The target was mitochondrial oligoribonuclease from Bilateria, an enzyme that degrades very short RNAs.

Its sequence, possibly a single domain, was: MAKDMGQRMVWVDLEMTGLDIEKDEIIEMACLITDSNLDILAEGPNLIIKQPDELLDGMSDWCKEHHGKSGLTQAVRESRITLQQAEYEFLSFIRQHTPPGVCPLAGNSVHADKKFLDKYMPRFMRHLHYRIIDVSTVKELCRRWHPVEYRLAPKKAASHRALDDIRESIKELQFYRESIFKTKTD

The 91-residue starting minibinder had the sequence: NKEADKFLKKMIINGRNYAKILKKELKEDPEKALKALKEFYEDAREFFEMVKKQNPSKESIRKAEKFLREQEKLIREFEREVRRWRRRRGR

In silico complex, binder last:
């Protein structure tokens, strides 16, 4: 039972005010848990994290347009959830489903998310193993080694919902497992 | 505040489930399990103080306080088990 839990993956998707770790902040986060077969075991929180209006007003023109069109900027202004409260909610969720220190962070281009989580949610990250499962790595190997299968990979919808983005990343990884990894006979 | 009540209820439910996980971990790696439980307790206390400012019901506060006392007792149980485990390995 504990060994099965150690094979689980902690999937995240973050939205930030920008990509500069020195000045940008987390504004949205979603999380869910899969087993080693990529079946979803638990759907975690999807939280919009309060940030100062000054930070939001200082975003790049691209971020202002992107987050404005999605409605995220206004939702951040209206949120009552602090970064500290959000970290606890996500930590509490993953503690319920994973043993301490053994399960990896997973996602698409998740190295970028990890940089922000290491800075702003270190207690959350302390619960995880240091290794990551990054779908974009498998994607880039597929593009180079299996270009036919790469062109057949599921297309991402223009989704603005973080949990749906996670589900799409899982489907993409399932495609690669089935298409370019050696299959088991089960 | 209904939201504050929900936050405290989730803290308690999730924390009890985590305690079950840590009881299993205690058998395999007692020092790791104790460290994790203490970290959880500290995090839960800080969260409780934060949520109290959001005016949860008196009932929710009472239940959260009881839960935290249960965790304090559980920490003492884990500490005893770690001491027993160390003696079995001792020099």
């Amino acid at each position: 039972m504990a060994k099965d839990m150690g094979q689980r993956m902690v999937w995240v998707d973050l939205e930030m005010t920008g990509l500069d770790i020195e000045k940008d902040e987390i504004i949205e986060m979603a999380c869910l848990i899969t087993d080693s077969n990529l079946d979803i075991l638990a759907e975690g929180p999807n939280l919009i994290i309060k940030q100062p209006d000054e930070l939001l007003d200082g975003m790049s023109d691209w971020c202002k347009e992107h987050h404005g069109k999605s409605g995220l900027t206004q939702a951040v202004r209206e949120s009552r959830i602090t970064l500290q409260q959000a970290e606890y909610e996500f930590l509490s969720f993953i503690r319920q489903h994973t043993p301490p220190g053994v399960c990896p962070l997973a996602g698409n281009s998740v190295h970028a998310d990890k940089k922000f989580l290491d800075k702003y949610m270190p207690r959350f990250m302390r619960h995880l193993h240091y290794r990551i499962i990054d779908v974009s790595t498998v994607k880039e190997l597929c593009r180079r080694w299996h270009p036919v299968e790469y062109r057949l990979a599921p297309k991402k919808a223009a989704s603005h919902r973080a949990l749906d983005d996670i589900r799409e990343s899982i489907k993409e990884l399932q495609f690669y497992r089935e298409s370019i990894f050696k299959t088991k006979t089960d | 505040n209904k939201e504050a009540d929900k936050f405290l209820k989730k803290m308690i439910i999730n924390g009890r489930n985590y305690a079950k996980i840590l009881k299993k971990e205690l058998k395999e790696d007692p020092e790791k399990a104790l460290k994790a439980l203490k970290e959880f307790y500290e995090d839960a206390r800080e969260f409780f103080e934060m949520v109290k400012k959001q005016n949860p019901s008196k009932e929710s506060i009472r239940k959260a306080e009881k839960f935290l006392r249960e965790q304090e007792k559980l920490i003492r149980e884990f500490e005893r088990e770690v001491r027993r485990w160390r003696r079995r390995r001792g020099r």

The target site was mainly helical, running from Q84 and Q85 past Y88 to R95 and Q96, with R123 and R126 nearby and a loop carrying P99 and P100. The binder covered it with its first two helices. Every effect on binding described here, like every structure, came from computation rather than experiment. Each variant was built on the best design so far, and only improvements were carried forward.

Versus the starting design, F47S was predicted to bind equally well. Serine, in helix 2, still lay against target Y88. Binder F7 shifted from target Q85 to Y88, perhaps compensating for the missing ring.

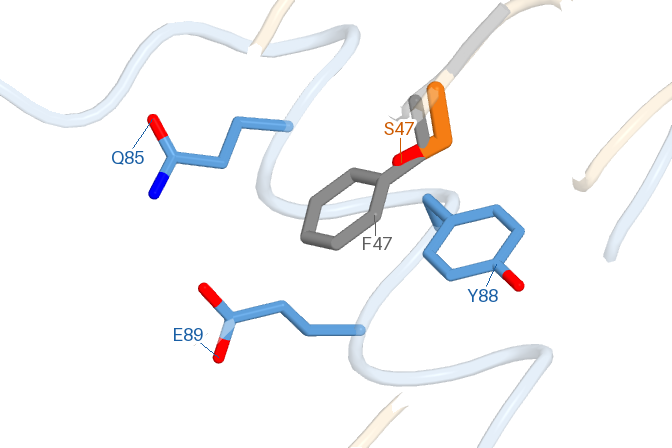
F47S is shown with the old side chain in gray, the new in orange, and target Q85, Y88 and E89 in blue. These views use one predicted model apiece and draw its polar contacts as dashes; only those that persist from model to model count as bonds in the text.

With F47V, the binder was expected to engage the target as before. Valine touched target Q85 and Y88, and binder A44 and V51 joined this patch, while three helix 1 residues lost contacts. These changes may have offset one another.

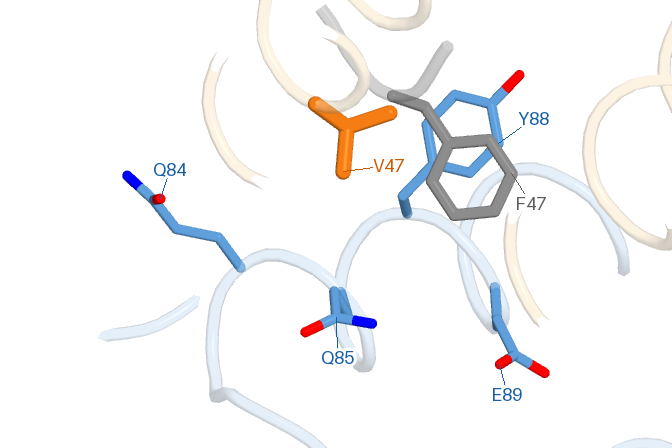
F47V is shown beside target Q84, Q85, Y88 and E89.

In models of the complex, the N14K and F48Y variant bound as favorably as the starting design. In helix 1, lysine gave up the asparagine's hydrogen bond to target S92 but made a backbone hydrogen bond with Q96. Binder position 48 had no stable target contact with either ring.

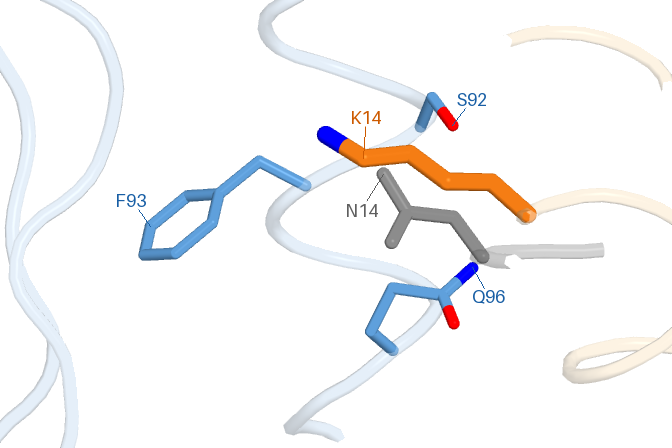
N14K is shown with target S92, F93 and Q96.

Predicted affinity for Q54R was improved, and this variant became the best design so far. Arginine, in helix 2, preserved the hydrogen bond to target Q85 and added one to the backbone of R80, in a target loop. Its greater reach plausibly accounted for the gain.

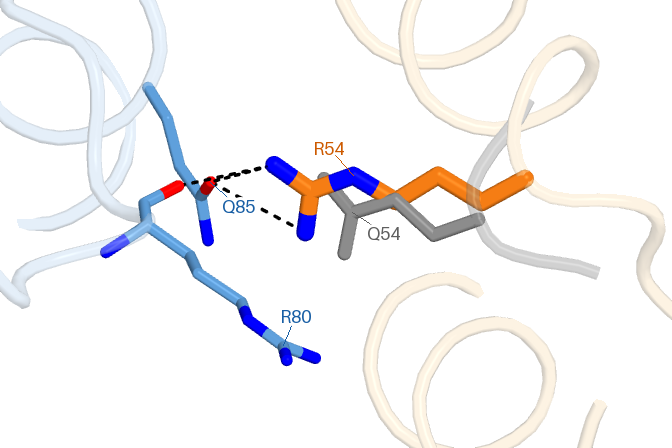
Q54R is shown with target R80 and Q85.

Against the Q54R design, E25S was computed to bind equally well. The helix 1 glutamate had only grazed target P99, and serine made no lasting contact, so little appeared to be at stake.

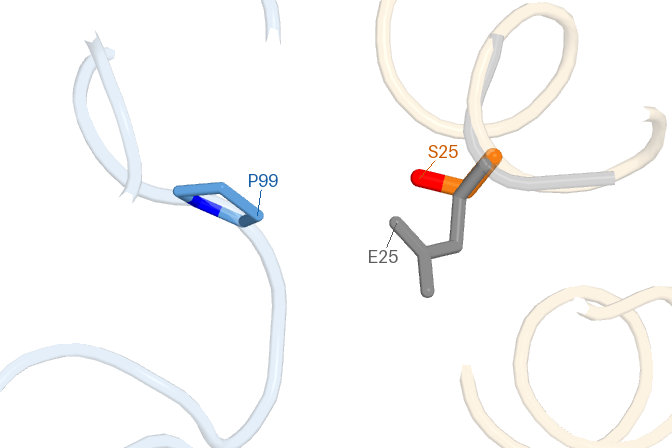
E25S is shown near target P99.

Carrying E39G, the binder was predicted to bind far less readily. The helix 2 glutamate had merely brushed target R95 and R126, and glycine still brushed R95, so the contacts did not explain so large a loss. Glycine may have destabilized the helix, or removed useful negative charge near the arginines.

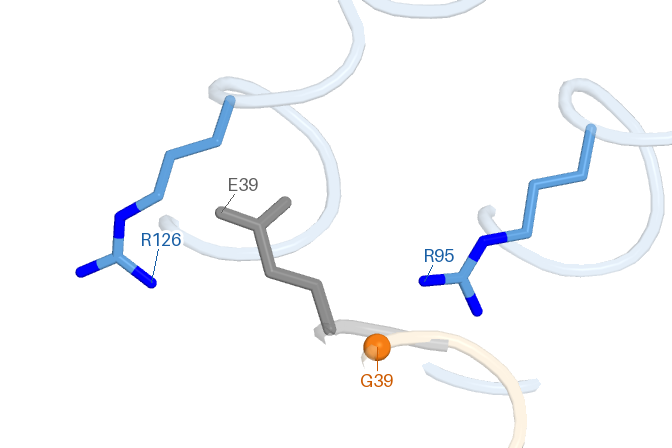
E39G is shown with target R95 and R126.

In the modelled complex, the F47D variant bound less favorably than the best design so far. Aspartate left target Y88 for a salt bridge with R123, and binder helix 1 lost contacts with target Q96 and M5. Since small neutral residues had been tolerated here, the charge was a likelier cause than the reduced size.

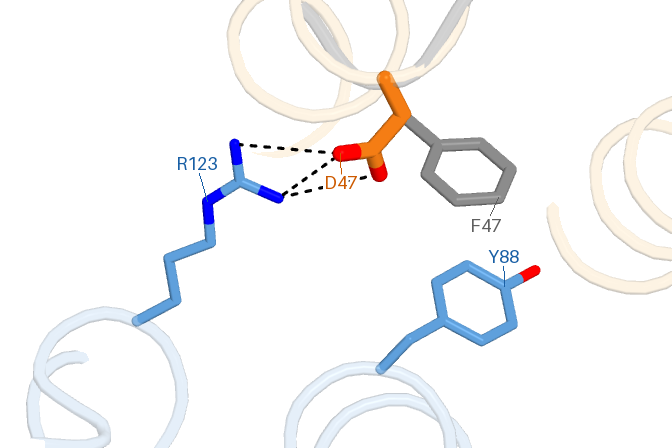
F47D is shown with target Y88 and R123, the old binder overlaid on the new pose.

Computed affinity for E46D with F47L was severely compromised. Both helix 2 positions kept their target partners, a salt bridge to R123 and packing against Y88 respectively, but binder N14 and N17 lost hydrogen bonds with target Q96. The shorter acid or the branched leucine may have shifted the binder, although neither was tested alone.

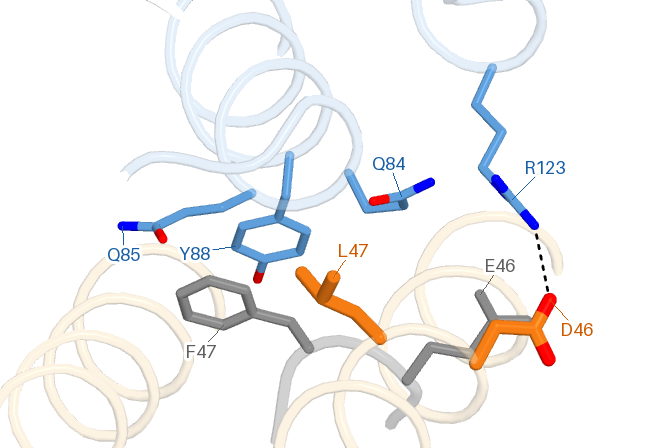
E46D and F47L are shown with target Q84, Q85, Y88 and R123.

Versus the best design so far, F40D was predicted to bind better, and it was retained alongside Q54R. The helix 2 phenylalanine had rested against target R95; aspartate kept that contact and added a salt bridge to it. Binder M11 also regained target Y88. A small acid apparently suited this basic patch better than a bulky ring.

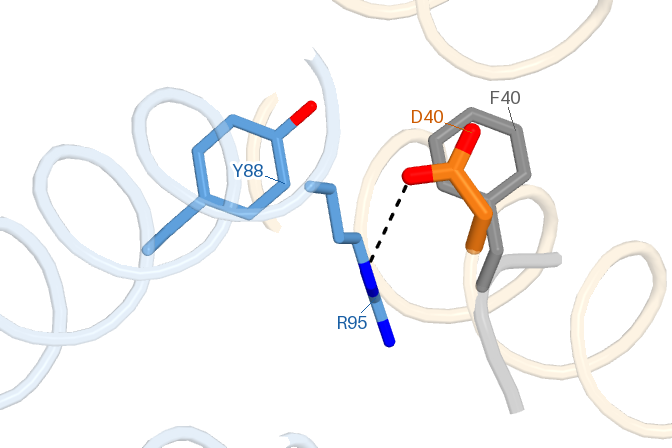
F40D is shown beside target Y88 and R95.

With N17T and K24E in helix 1, the binder was expected to bind as before. Threonine stayed against target Q96 without the asparagine's hydrogen bond, suggesting that this bond was dispensable. Binder position 24 made no persistent target contact with either charge.

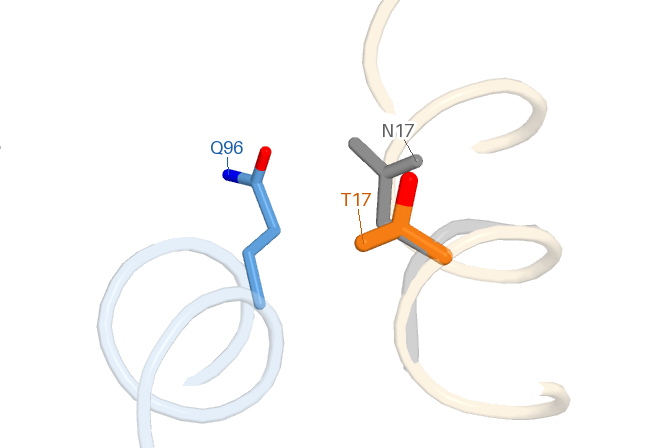
N17T is shown with target Q96.

When modelled with the target, the N14S and K32Y variant bound far less favorably than the best design so far. Binder N14 had hydrogen-bonded to target S92 and Q96, while binder K32, in helix 2, had lain against target P100 and bonded to its backbone. The variant could not be placed reliably, so its contacts were unknown, and neither substitution could be blamed individually.

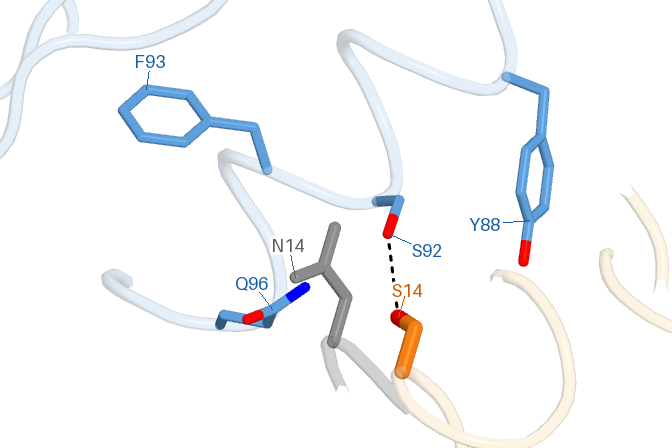
N14S is shown with target Y88, S92, F93 and Q96.

Predicted affinity for F7L with N14A was improved, and both helix 1 substitutions were carried forward. Leucine only skimmed target Q85 and E89, where phenylalanine had packed, and alanine stayed against target S92 and Q96 without the former hydrogen bonds. Binder F47 gained target Q85, while binder R54 lost its bond to target R80. Smaller side chains may have let the helices settle better, but their separate contributions were unresolved.

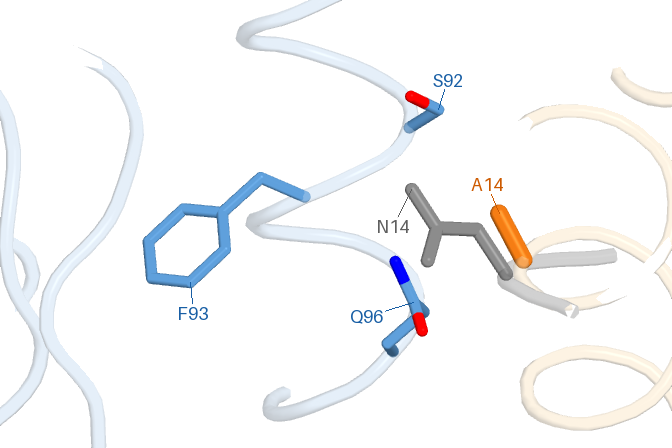
N14A is shown with target S92, F93 and Q96.

Compared with this new best design, D40A was computed to bind equally well. Alanine lost the salt bridge and scarcely reached target R95. The earlier gain from F40D may therefore have owed more to removing the ring than to adding a charge.

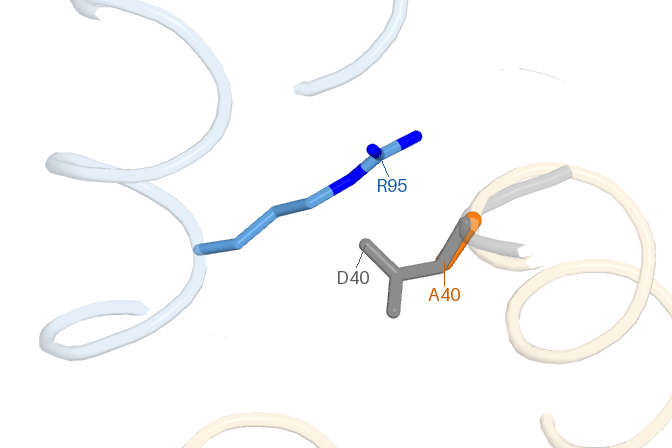
D40A is shown beside target R95.

Bearing R54S, the binder was predicted to bind as before. Serine lost the hydrogen bond to target Q85 and made no stable replacement. Arginine had already ceased to bond with target R80 in this background, which might explain why it could be spared.

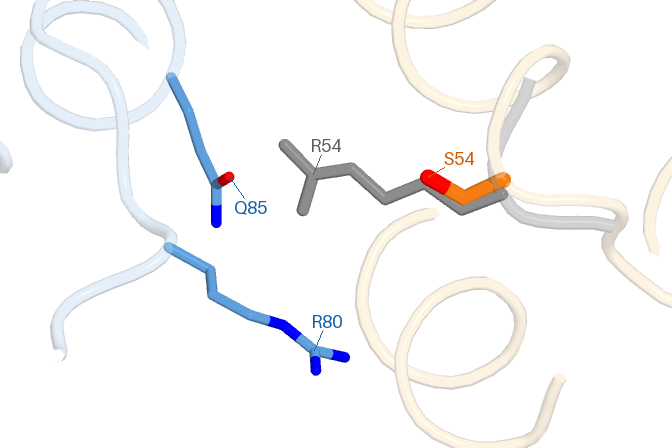
R54S is shown with target R80 and Q85.

In the computed complex, the F47N variant bound as favorably as the best design so far. Asparagine lost target Q85 but remained against Y88. The contrast with the similarly sized aspartate again implicated charge, although the two were tested in different backgrounds.

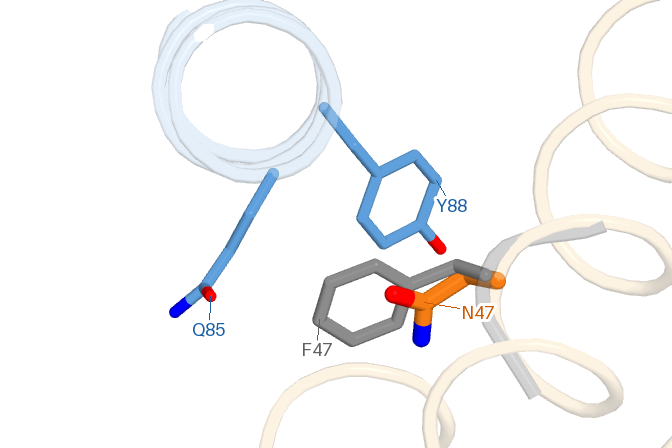
F47N is shown with target Q85 and Y88.

Expected affinity for I21F with Q71M was compromised. In helix 1, phenylalanine kept target M5 and P99 but exchanged Q96 for P100, while binder A14, Y18 and L22 lost their contacts with target S92, H127 and P100, respectively. Binder position 71, in helix 3, had no consistent target contact before or after. Crowding by the ring was plausible, but I21F was not tested alone.

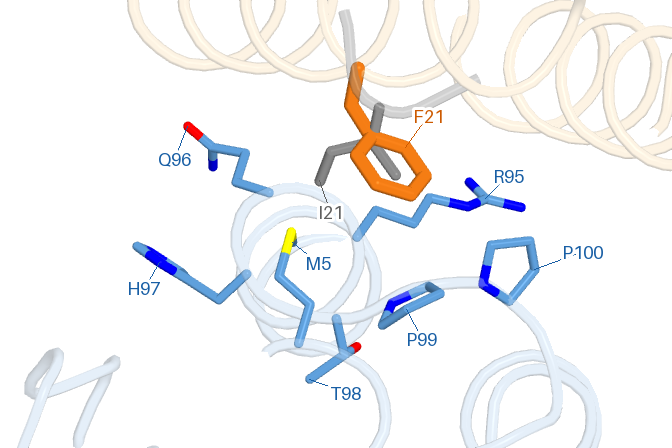
I21F is shown with target M5, Q96, P99, P100 and their neighbors.

The best design overall combined F7L, N14A, F40D and Q54R. Its interface was modelled with confidence, and it was predicted to bind far better than the starting design.

Its sequence was: NKEADKLLKKMIIAGRNYAKILKKELKEDPEKALKALKEDYEDAREFFEMVKKRNPSKESIRKAEKFLREQEKLIREFEREVRRWRRRRGR

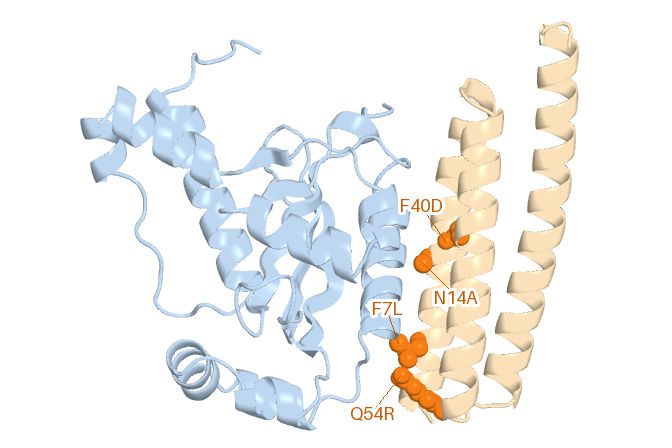
The final complex is shown with the target in pale blue, the binder in pale orange, and side chains that differ from the start as orange spheres.

Taken together, the predictions favored an acidic helix 2 facing the target's arginines, with binder D40, D43 and E46 pairing with target R95 and R123, and binder E39 retained nearby. Binder position 40 appeared chiefly to need a small side chain. Binder M11, F47 and M50 covered target Q84, Q85 and Y88, with serine, valine or asparagine also accepted at position 47. Arginine at binder position 54 helped when it reached target R80, but was later replaceable.

Along helix 1, the predictions favored leucine at position 7 together with alanine at 14. Binder Y18 lay against target R95 and H127, while binder I21, L22, K32 and A36 held the target's proline loop, although none of these was varied alone. The models disfavored glycine at binder position 39, a bulky ring at 40 and aspartate at 47, as well as the pairs E46D with F47L, N14S with K32Y, and I21F with Q71M.